Designing a minibinder against a Malvaceae TF-B3 protein

A tyrosine, with its broad aromatic ring, stands out among the valines, alanine and leucine that surround it on one strand of a TF-B3 domain-containing protein from Malvaceae. This protein is our target, and the starting design is a 64-residue minibinder that meets it with its first strand and a helix.

The target sequence: MTKAIVSKQLKTTDIEKRLTIPSKSLKYFPPLDGNHVVQFKARDESGHHWKFQIYTRKGKRYLKPVLTKGWREFVCTKELTIGDKVEFYMEEKEQGEAMYSVRVFRAVRIFGRIVAYVLDHKSS

The starting binder: GYNIIAYKEGDDVVLTLIDEETNEVLGEERANISAEKIRFSRDYSPEQKDLFDRVFQKVKKILQ

In silico complex, binder last:
Amino acid sequence: MTKAIVSKQLKTTDIEKRLTIPSKSLKYFPPLDGNHVVQFKARDESGHHWKFQIYTRKGKRYLKPVLTKGWREFVCTKELTIGDKVEFYMEEKEQGEAMYSVRVFRAVRIFGRIVAYVLDHKSS
Amino acid sequence: GYNIIAYKEGDDVVLTLIDEETNEVLGEERANISAEKIRFSRDYSPEQKDLFDRVFQKVKKILQ
Repeated sequence: MTKAIVSKQLKTTDIEKRLTIPSKSLKYFPPLDGNHVVQFKARDESGHHWKFQIYTRKGKRYLKPVLTKGWREFVCTKELTIGDKVEFYMEEKEQGEAMYSVRVFRAVRIFGRIVAYVLDHKSS
Repeated sequence: GYNIIAYKEGDDVVLTLIDEETNEVLGEERANISAEKIRFSRDYSPEQKDLFDRVFQKVKKILQ
């Protein structure tokens, strides 16, 4: 089983603005090479491809990387809410190019507490 | 505590019980989405069985 390179339970700012990702996850994405942005594609469980942009401010090191472009569209299309979880995976390379995938997990609550996640396989 | 990951596989719901502190898989159960209850394949504590059952009922409605 492939381990997620990003696994995030979504908070208010993730839903309303941008997805913050751990700095140590940057190594799994295309290199920034001194730039502020890099783009990557991820395939969802229904087979749709999404383009995302990672942005980070430069300092002595890359700080607080976030998904910006593409993220709002994804949130809106998937109807993500606070407490839901997203996971990104790096797949086996196809012809030298890294491929990514993204999974959505819907939170299941019992008496207000999240006790389970349902893997979202398709919008229907 | 415990957590469950659930997904649909064909006409079945697969539920994986996970220890929240260790993230270790404690068990996996499968039931037809139309079934009234899970027929457990191994021994679980009453708390674990209750969680499986409650989650299964909610997840059936989500996945149908």

Every structure and every shift in binding here comes from computation, and none has been checked by experiment. Each step makes one or more swaps in the template, the best binder so far.

If the Glu20Arg variant were made, would it lose grip on the target? No, its predicted grip stays about the same, and the template stands. The binder's loop glutamate has no steady partner on the target, while arginine puts a positive charge near the target's positive Arg113. Binder Asn3 also loses its hydrogen bond to the backbone of target Ala116, at no evident cost.

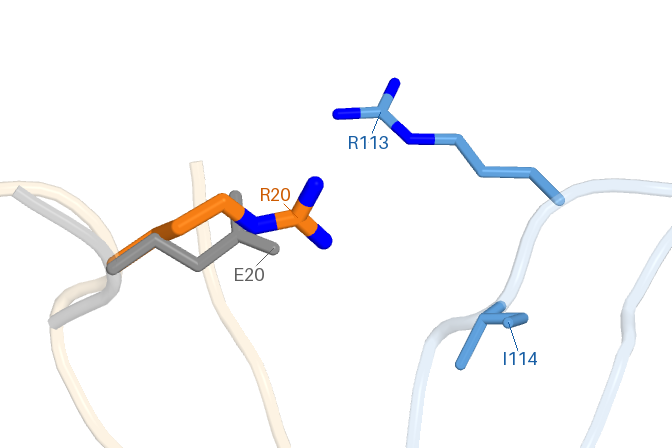
Glu20Arg, with the old side chain in gray, the new one in orange, and target Arg113 and Ile114 in blue. Throughout, dashed lines are the polar contacts of just the one model drawn; the description keeps to bonds found in a majority of the models.

Does the Ile4Val variant retain less affinity than the template? Yes, it is predicted to retain less. Binder Ile4, on the first strand, pairs its backbone with target Val115 and Tyr117 and rests against Ala116. The shorter valine loses the Val115 pairing. Binder Asn3 and Tyr7 also let go of target Ala116 and Leu119, respectively, suggesting a less well seated strand.

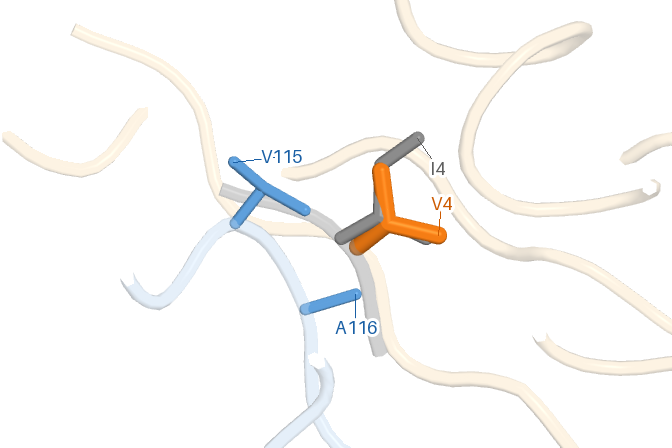
Ile4Val beside target Val115 and Ala116.

Assuming Arg54Val + Lys58Trp + Leu63Ile were built, would it beat the template at binding? Probably not; it is predicted to fall far short. In the template's helix, Arg54 touches target Ile110, Leu63 touches target Val118, and Lys58 lies along target Val108 to Ile110, hydrogen bonding to the Arg109 backbone. The variant cannot be placed reliably, and no single swap can be blamed.

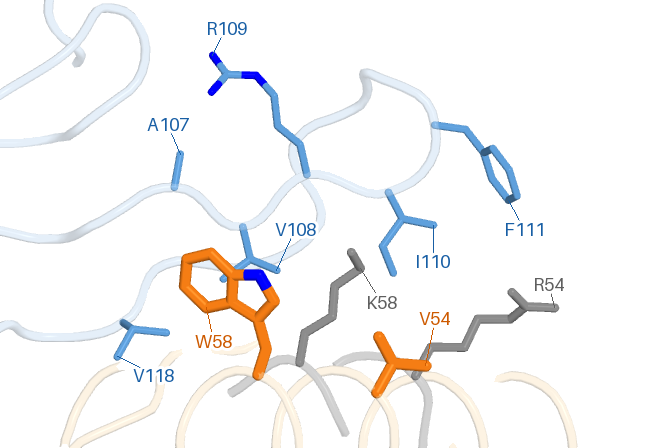
Lys58Trp and Arg54Val with target Val108, Arg109, Ile110 and their neighbors.

Hypothetically, would Ile5Leu + Arg54Trp + Val59Arg make binding worse or better? Far worse, by prediction. Binder Ile5, Arg54 and Val59 originally meet target Tyr117, Ile110 and Val118, respectively. A charge beside the greasy Val118 could be costly, but with no dependable structure for the variant, that is a guess.

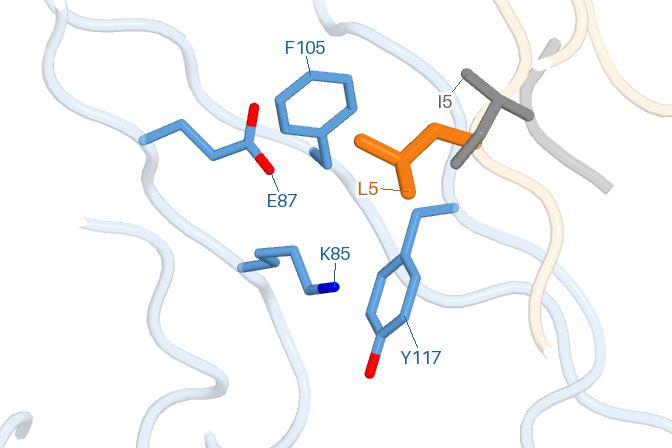
Ile5Leu with target Lys85, Glu87, Phe105 and Tyr117.

Would a Glu20Asp variant loosen its grip? No, the modelled grip is about level, so the swap is dropped. Neither acid makes lasting contact with the target from this loop. The bond from binder Asn3 to target Ala116 again disappears, hinting that it contributes little.

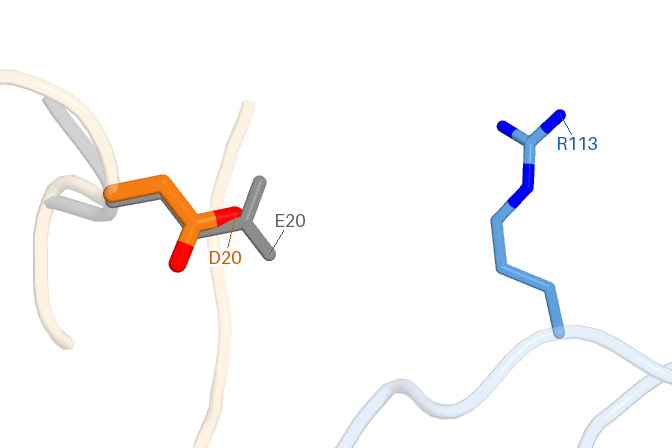
Glu20Asp with target Arg113.

Does Asn3Ile hold less affinity than the template? No, it is predicted to hold more, and it becomes the new template. On the binder's first strand, asparagine offers a hydrogen bond to the backbone of target Ala116. Isoleucine instead nestles against target Ile114, Val115, Ala116 and Tyr117. Covering this largely hydrophobic surface is probably worth more than the polar bond it replaces.

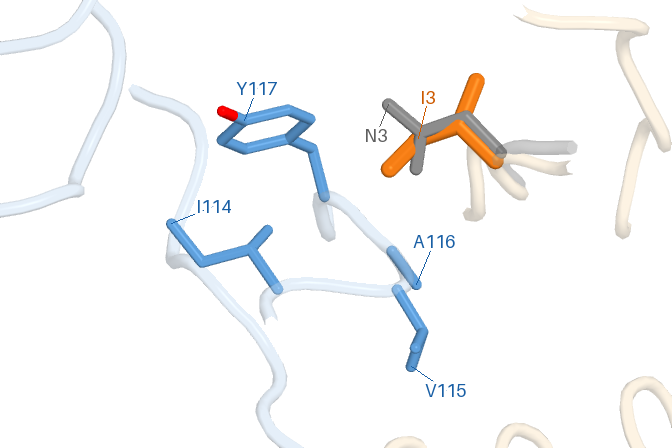
Asn3Ile with target Ile114, Val115, Ala116 and Tyr117.

If built, would Ile3Leu + Ile5Ala + Val55Phe outdo the template? Probably not; its computed binding is far weaker. The swaps reshape the new isoleucine, trim the side chain lying on target Tyr117, and enlarge the helix residue facing target Ala116. Lost packing and crowding are both plausible, but the modelled complex is too uncertain to tell.

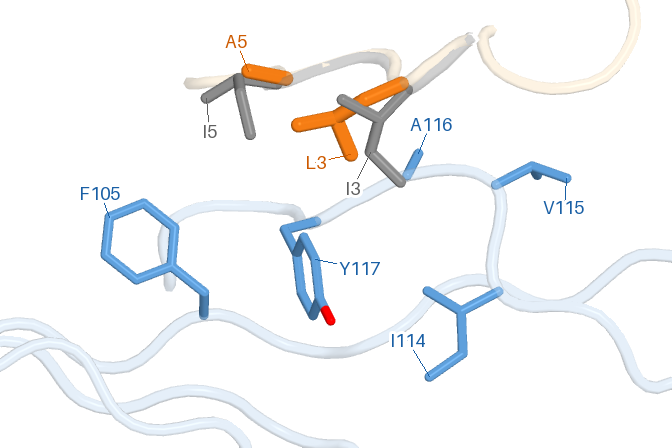
Ile3Leu and Ile5Ala, laid onto the earlier design's pose, with target Phe105 and Ile114 through Tyr117.

Would Lys8Arg make this a worse binder or a better one? Neither, as predicted binding hardly moves. The lysine on the binder's first strand only grazes target His121, and arginine finds no steady contact, so there seems little to lose.

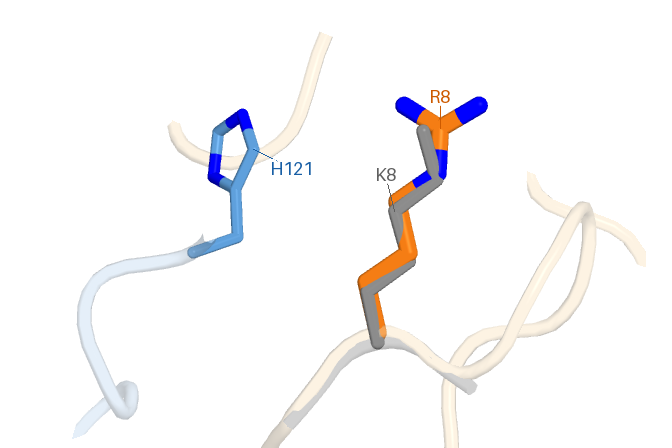
Lys8Arg with target His121.

If Ile5Tyr + Ile18His + Asn23Asp were made, would it lose grip? No, its predicted grip tightens, and all three swaps enter the template. Where binder Ile5 touches only target Tyr117, tyrosine keeps that contact, reaches target Phe105 and hydrogen bonds to target Lys85. A ring tipped with a hydroxyl suits aromatic neighbors and a nearby amine. Binder positions 18, on the second strand, and 23, in a loop, have no stable target contact before or after. Tyr5 is thus the likeliest contributor, though this step does not isolate it.

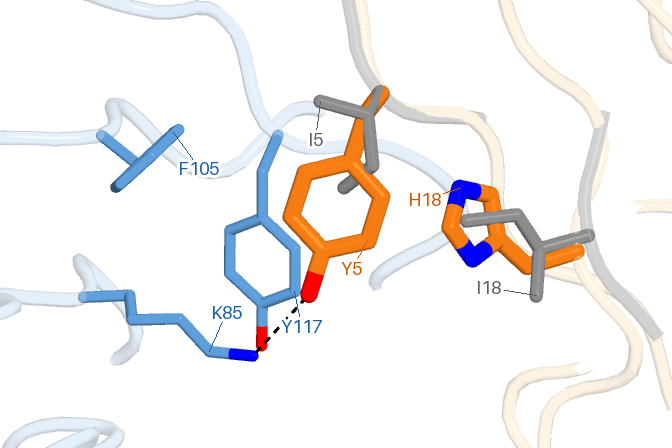
Ile5Tyr and Ile18His with target Lys85, Phe105 and Tyr117.

Does Tyr5Leu + Tyr7Phe + Ile62Tyr retain less affinity than the template? Yes, its expected affinity is lower. Leucine at binder position 5 keeps target Tyr117 but gives up Phe105 and Lys85. Binder Phe7 sits on target Leu119 as the tyrosine does, and Tyr62 in the helix adds target Val108 to the existing Val118 contact. The losses at position 5 may outweigh that addition.

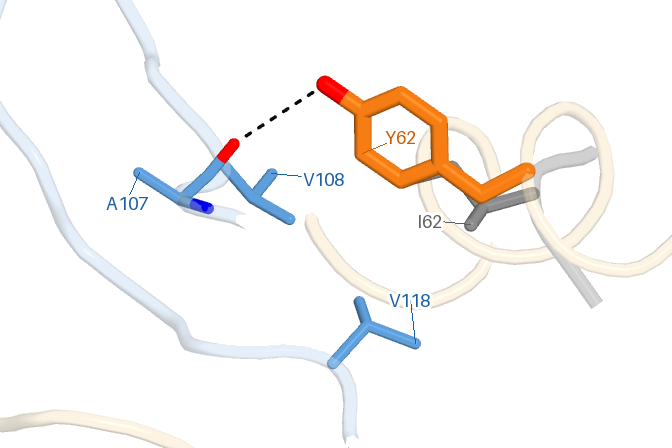
Ile62Tyr with target Ala107, Val108 and Val118.

Assuming Tyr2Ile + Ile3Val + Glu20Ser were built, would it beat the template? Probably not; they are predicted to be about even. Binder position 2 stops brushing target Arg113 and Val115, and valine at position 3 loses target Ile114 while keeping its other partners. Serine removes a salt bridge that binder Glu20 makes with target Arg113 in the current template. These contacts appear dispensable, at least in this combination.

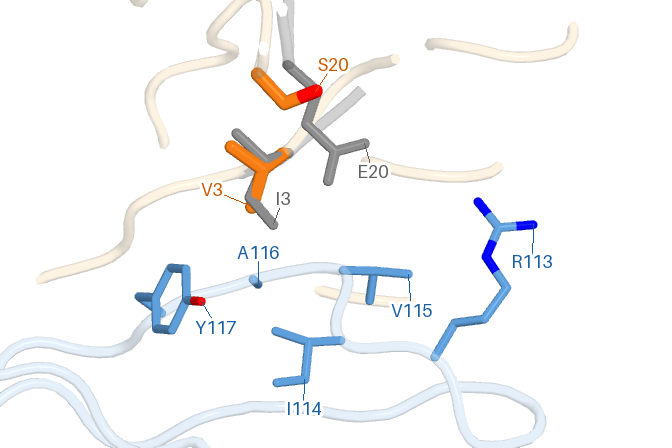
Ile3Val and Glu20Ser with target Arg113 through Tyr117.

Hypothetically, would Ile3Trp make binding worse or better? Far worse, according to the prediction. Isoleucine spans target Ile114 through Tyr117, whereas tryptophan touches only Val115. Its bulky double ring probably cannot settle against this stretch, so being hydrophobic is not enough.

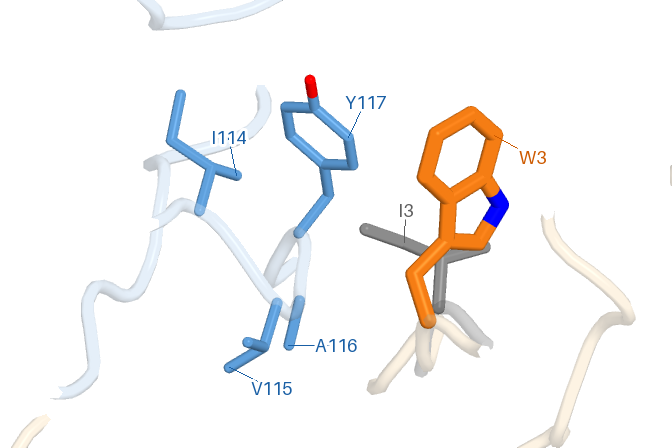
Ile3Trp with target Ile114, Val115, Ala116 and Tyr117.

Would an Arg54Leu variant lose grip on the target? No, its computed grip is much the same, and arginine stays. Both side chains lean on target Ile110 from the helix, suggesting that this contact needs hydrocarbon more than charge. Binder Lys58 loses its hydrogen bond to the target's Arg109 backbone without a clear penalty.

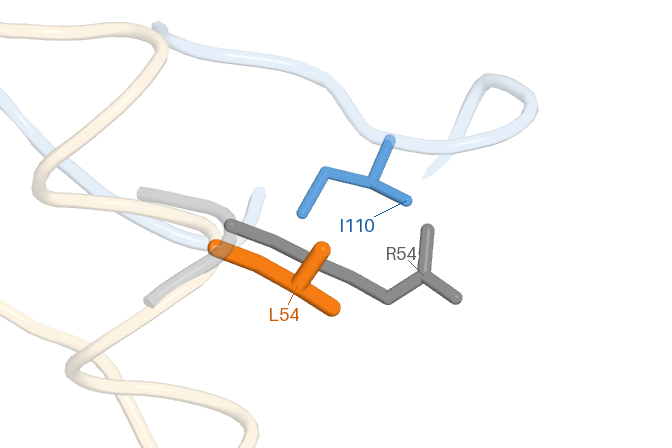
Arg54Leu beside target Ile110.

Does Gly1Glu + Ile4Arg + Lys8Met keep less affinity than the template? Yes, far less is predicted. Binder Gly1 and Lys8 only skim target Arg113 and His121, but Ile4 lies within the paired strand, against target Ala116. A long, charged arginine there is the natural suspect, although the variant yields no trustworthy arrangement to confirm it.

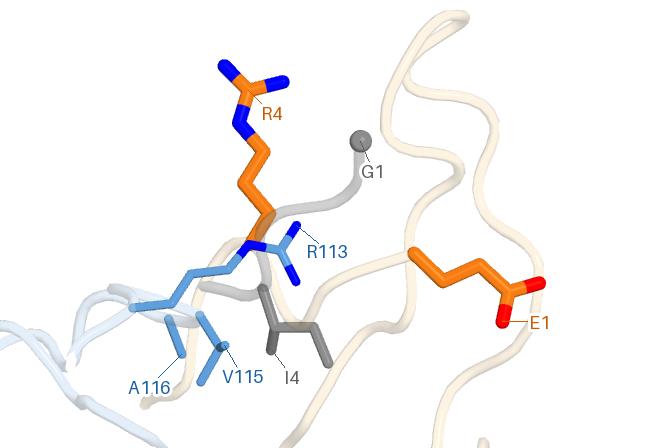
Ile4Arg and Gly1Glu with target Arg113, Val115 and Ala116.

If built, would Ile3Phe + Lys8Arg + Asp23Asn bind better than the template? Probably not; the prediction has them roughly tied. Phenylalanine covers the same target stretch as isoleucine, Ile114 through Tyr117, so a single ring appears to fit. Binder Arg8 rests on target His121 this time, and loop position 23 still has no steady partner.

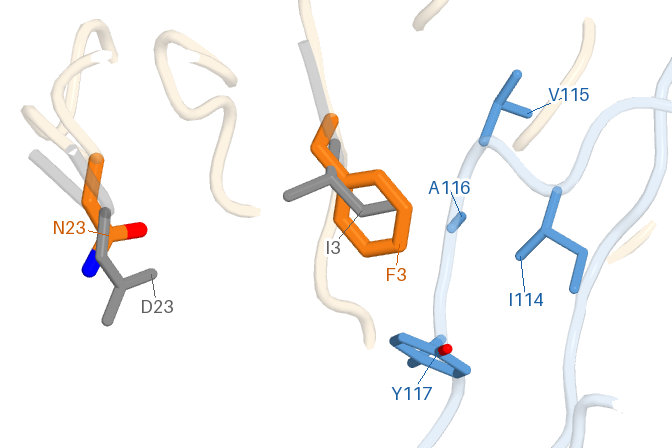
Ile3Phe and Asp23Asn with target Ile114 through Tyr117.

Would Tyr5Gln make the binder worse or better? Worse, in predicted binding. Glutamine only just reaches target Lys85 and Tyr117, losing the tyrosine's hydrogen bond and its packing against target Phe105 and Tyr117. Because this swap comes alone, it supports the idea that Tyr5 matters, and that a flexible polar group is a poor substitute for the ring.

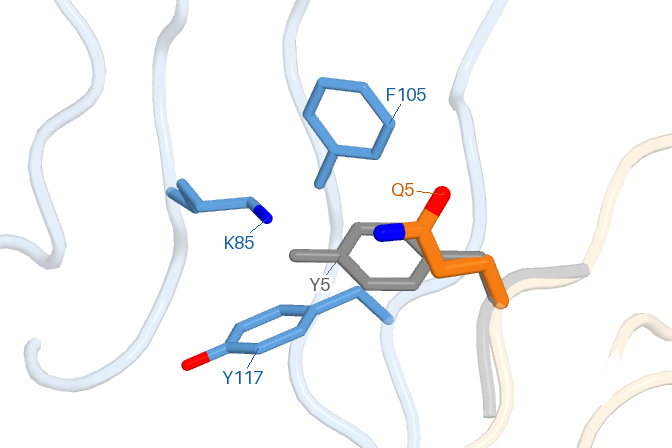
Tyr5Gln with target Lys85, Phe105 and Tyr117.

If Ile4Val were made in the current template, would it lose grip? No, its predicted grip stays about the same, and isoleucine is kept. Valine now preserves the backbone pairing with both target Val115 and Tyr117, along with the Ala116 contact. The same swap sets the starting design back, so perhaps binder Ile3 and Tyr5 now steady the strand from either side.

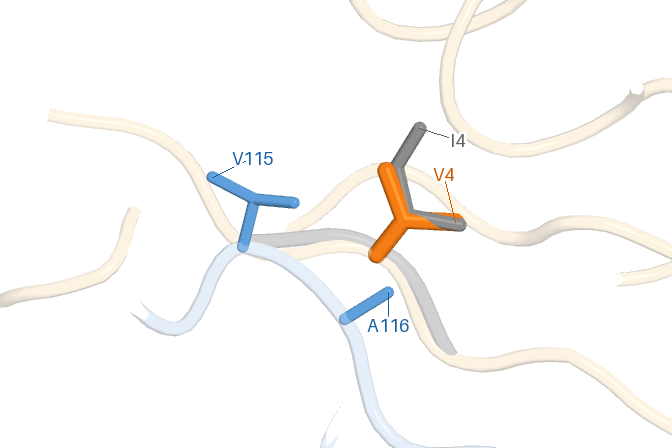
Ile4Val with target Val115 and Ala116.

The best design overall carries Asn3Ile + Ile5Tyr + Ile18His + Asn23Asp. It is predicted to bind far better than the start, with a confidently modelled interface.

Its sequence: GYIIYAYKEGDDVVLTLHDEETDEVLGEERANISAEKIRFSRDYSPEQKDLFDRVFQKVKKILQ

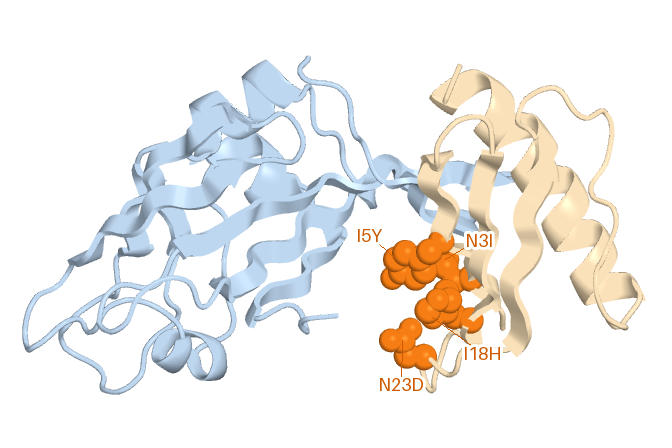
The final complex, with the target in pale blue, the binder in pale orange, and side chains that differ from the start as orange spheres.

What the predictions favor against this target is a paired strand with well-fitted side chains. The backbones of binder positions 4 and 6 bond to target Val115, Tyr117 and Leu119, while binder Tyr7 covers Leu119. Position 3 wants a hydrophobic residue of moderate size: isoleucine, with valine and phenylalanine tolerated in the combinations tried. Position 4 is safest as isoleucine. Position 5 does best with tyrosine, which joins target Phe105 and Tyr117 and bonds to Lys85.

On the helix, the favored design keeps nonpolar Leu51 and Val55 against target Val115 and Ala116, and Val59, Ile62 and Leu63 around target Val118. The long side chains of binder Arg54 and Lys58 cover target Ile110, with leucine serving about as well at 54. The swaps tried at binder positions 8 and 20 bring no gain. The predictions argue against tryptophan at 3 and against giving up the ring at 5. More tentatively, since these swaps only come in groups, they also warn against arginine at 4 or 59 and bulky aromatics at 54, 55 or 58.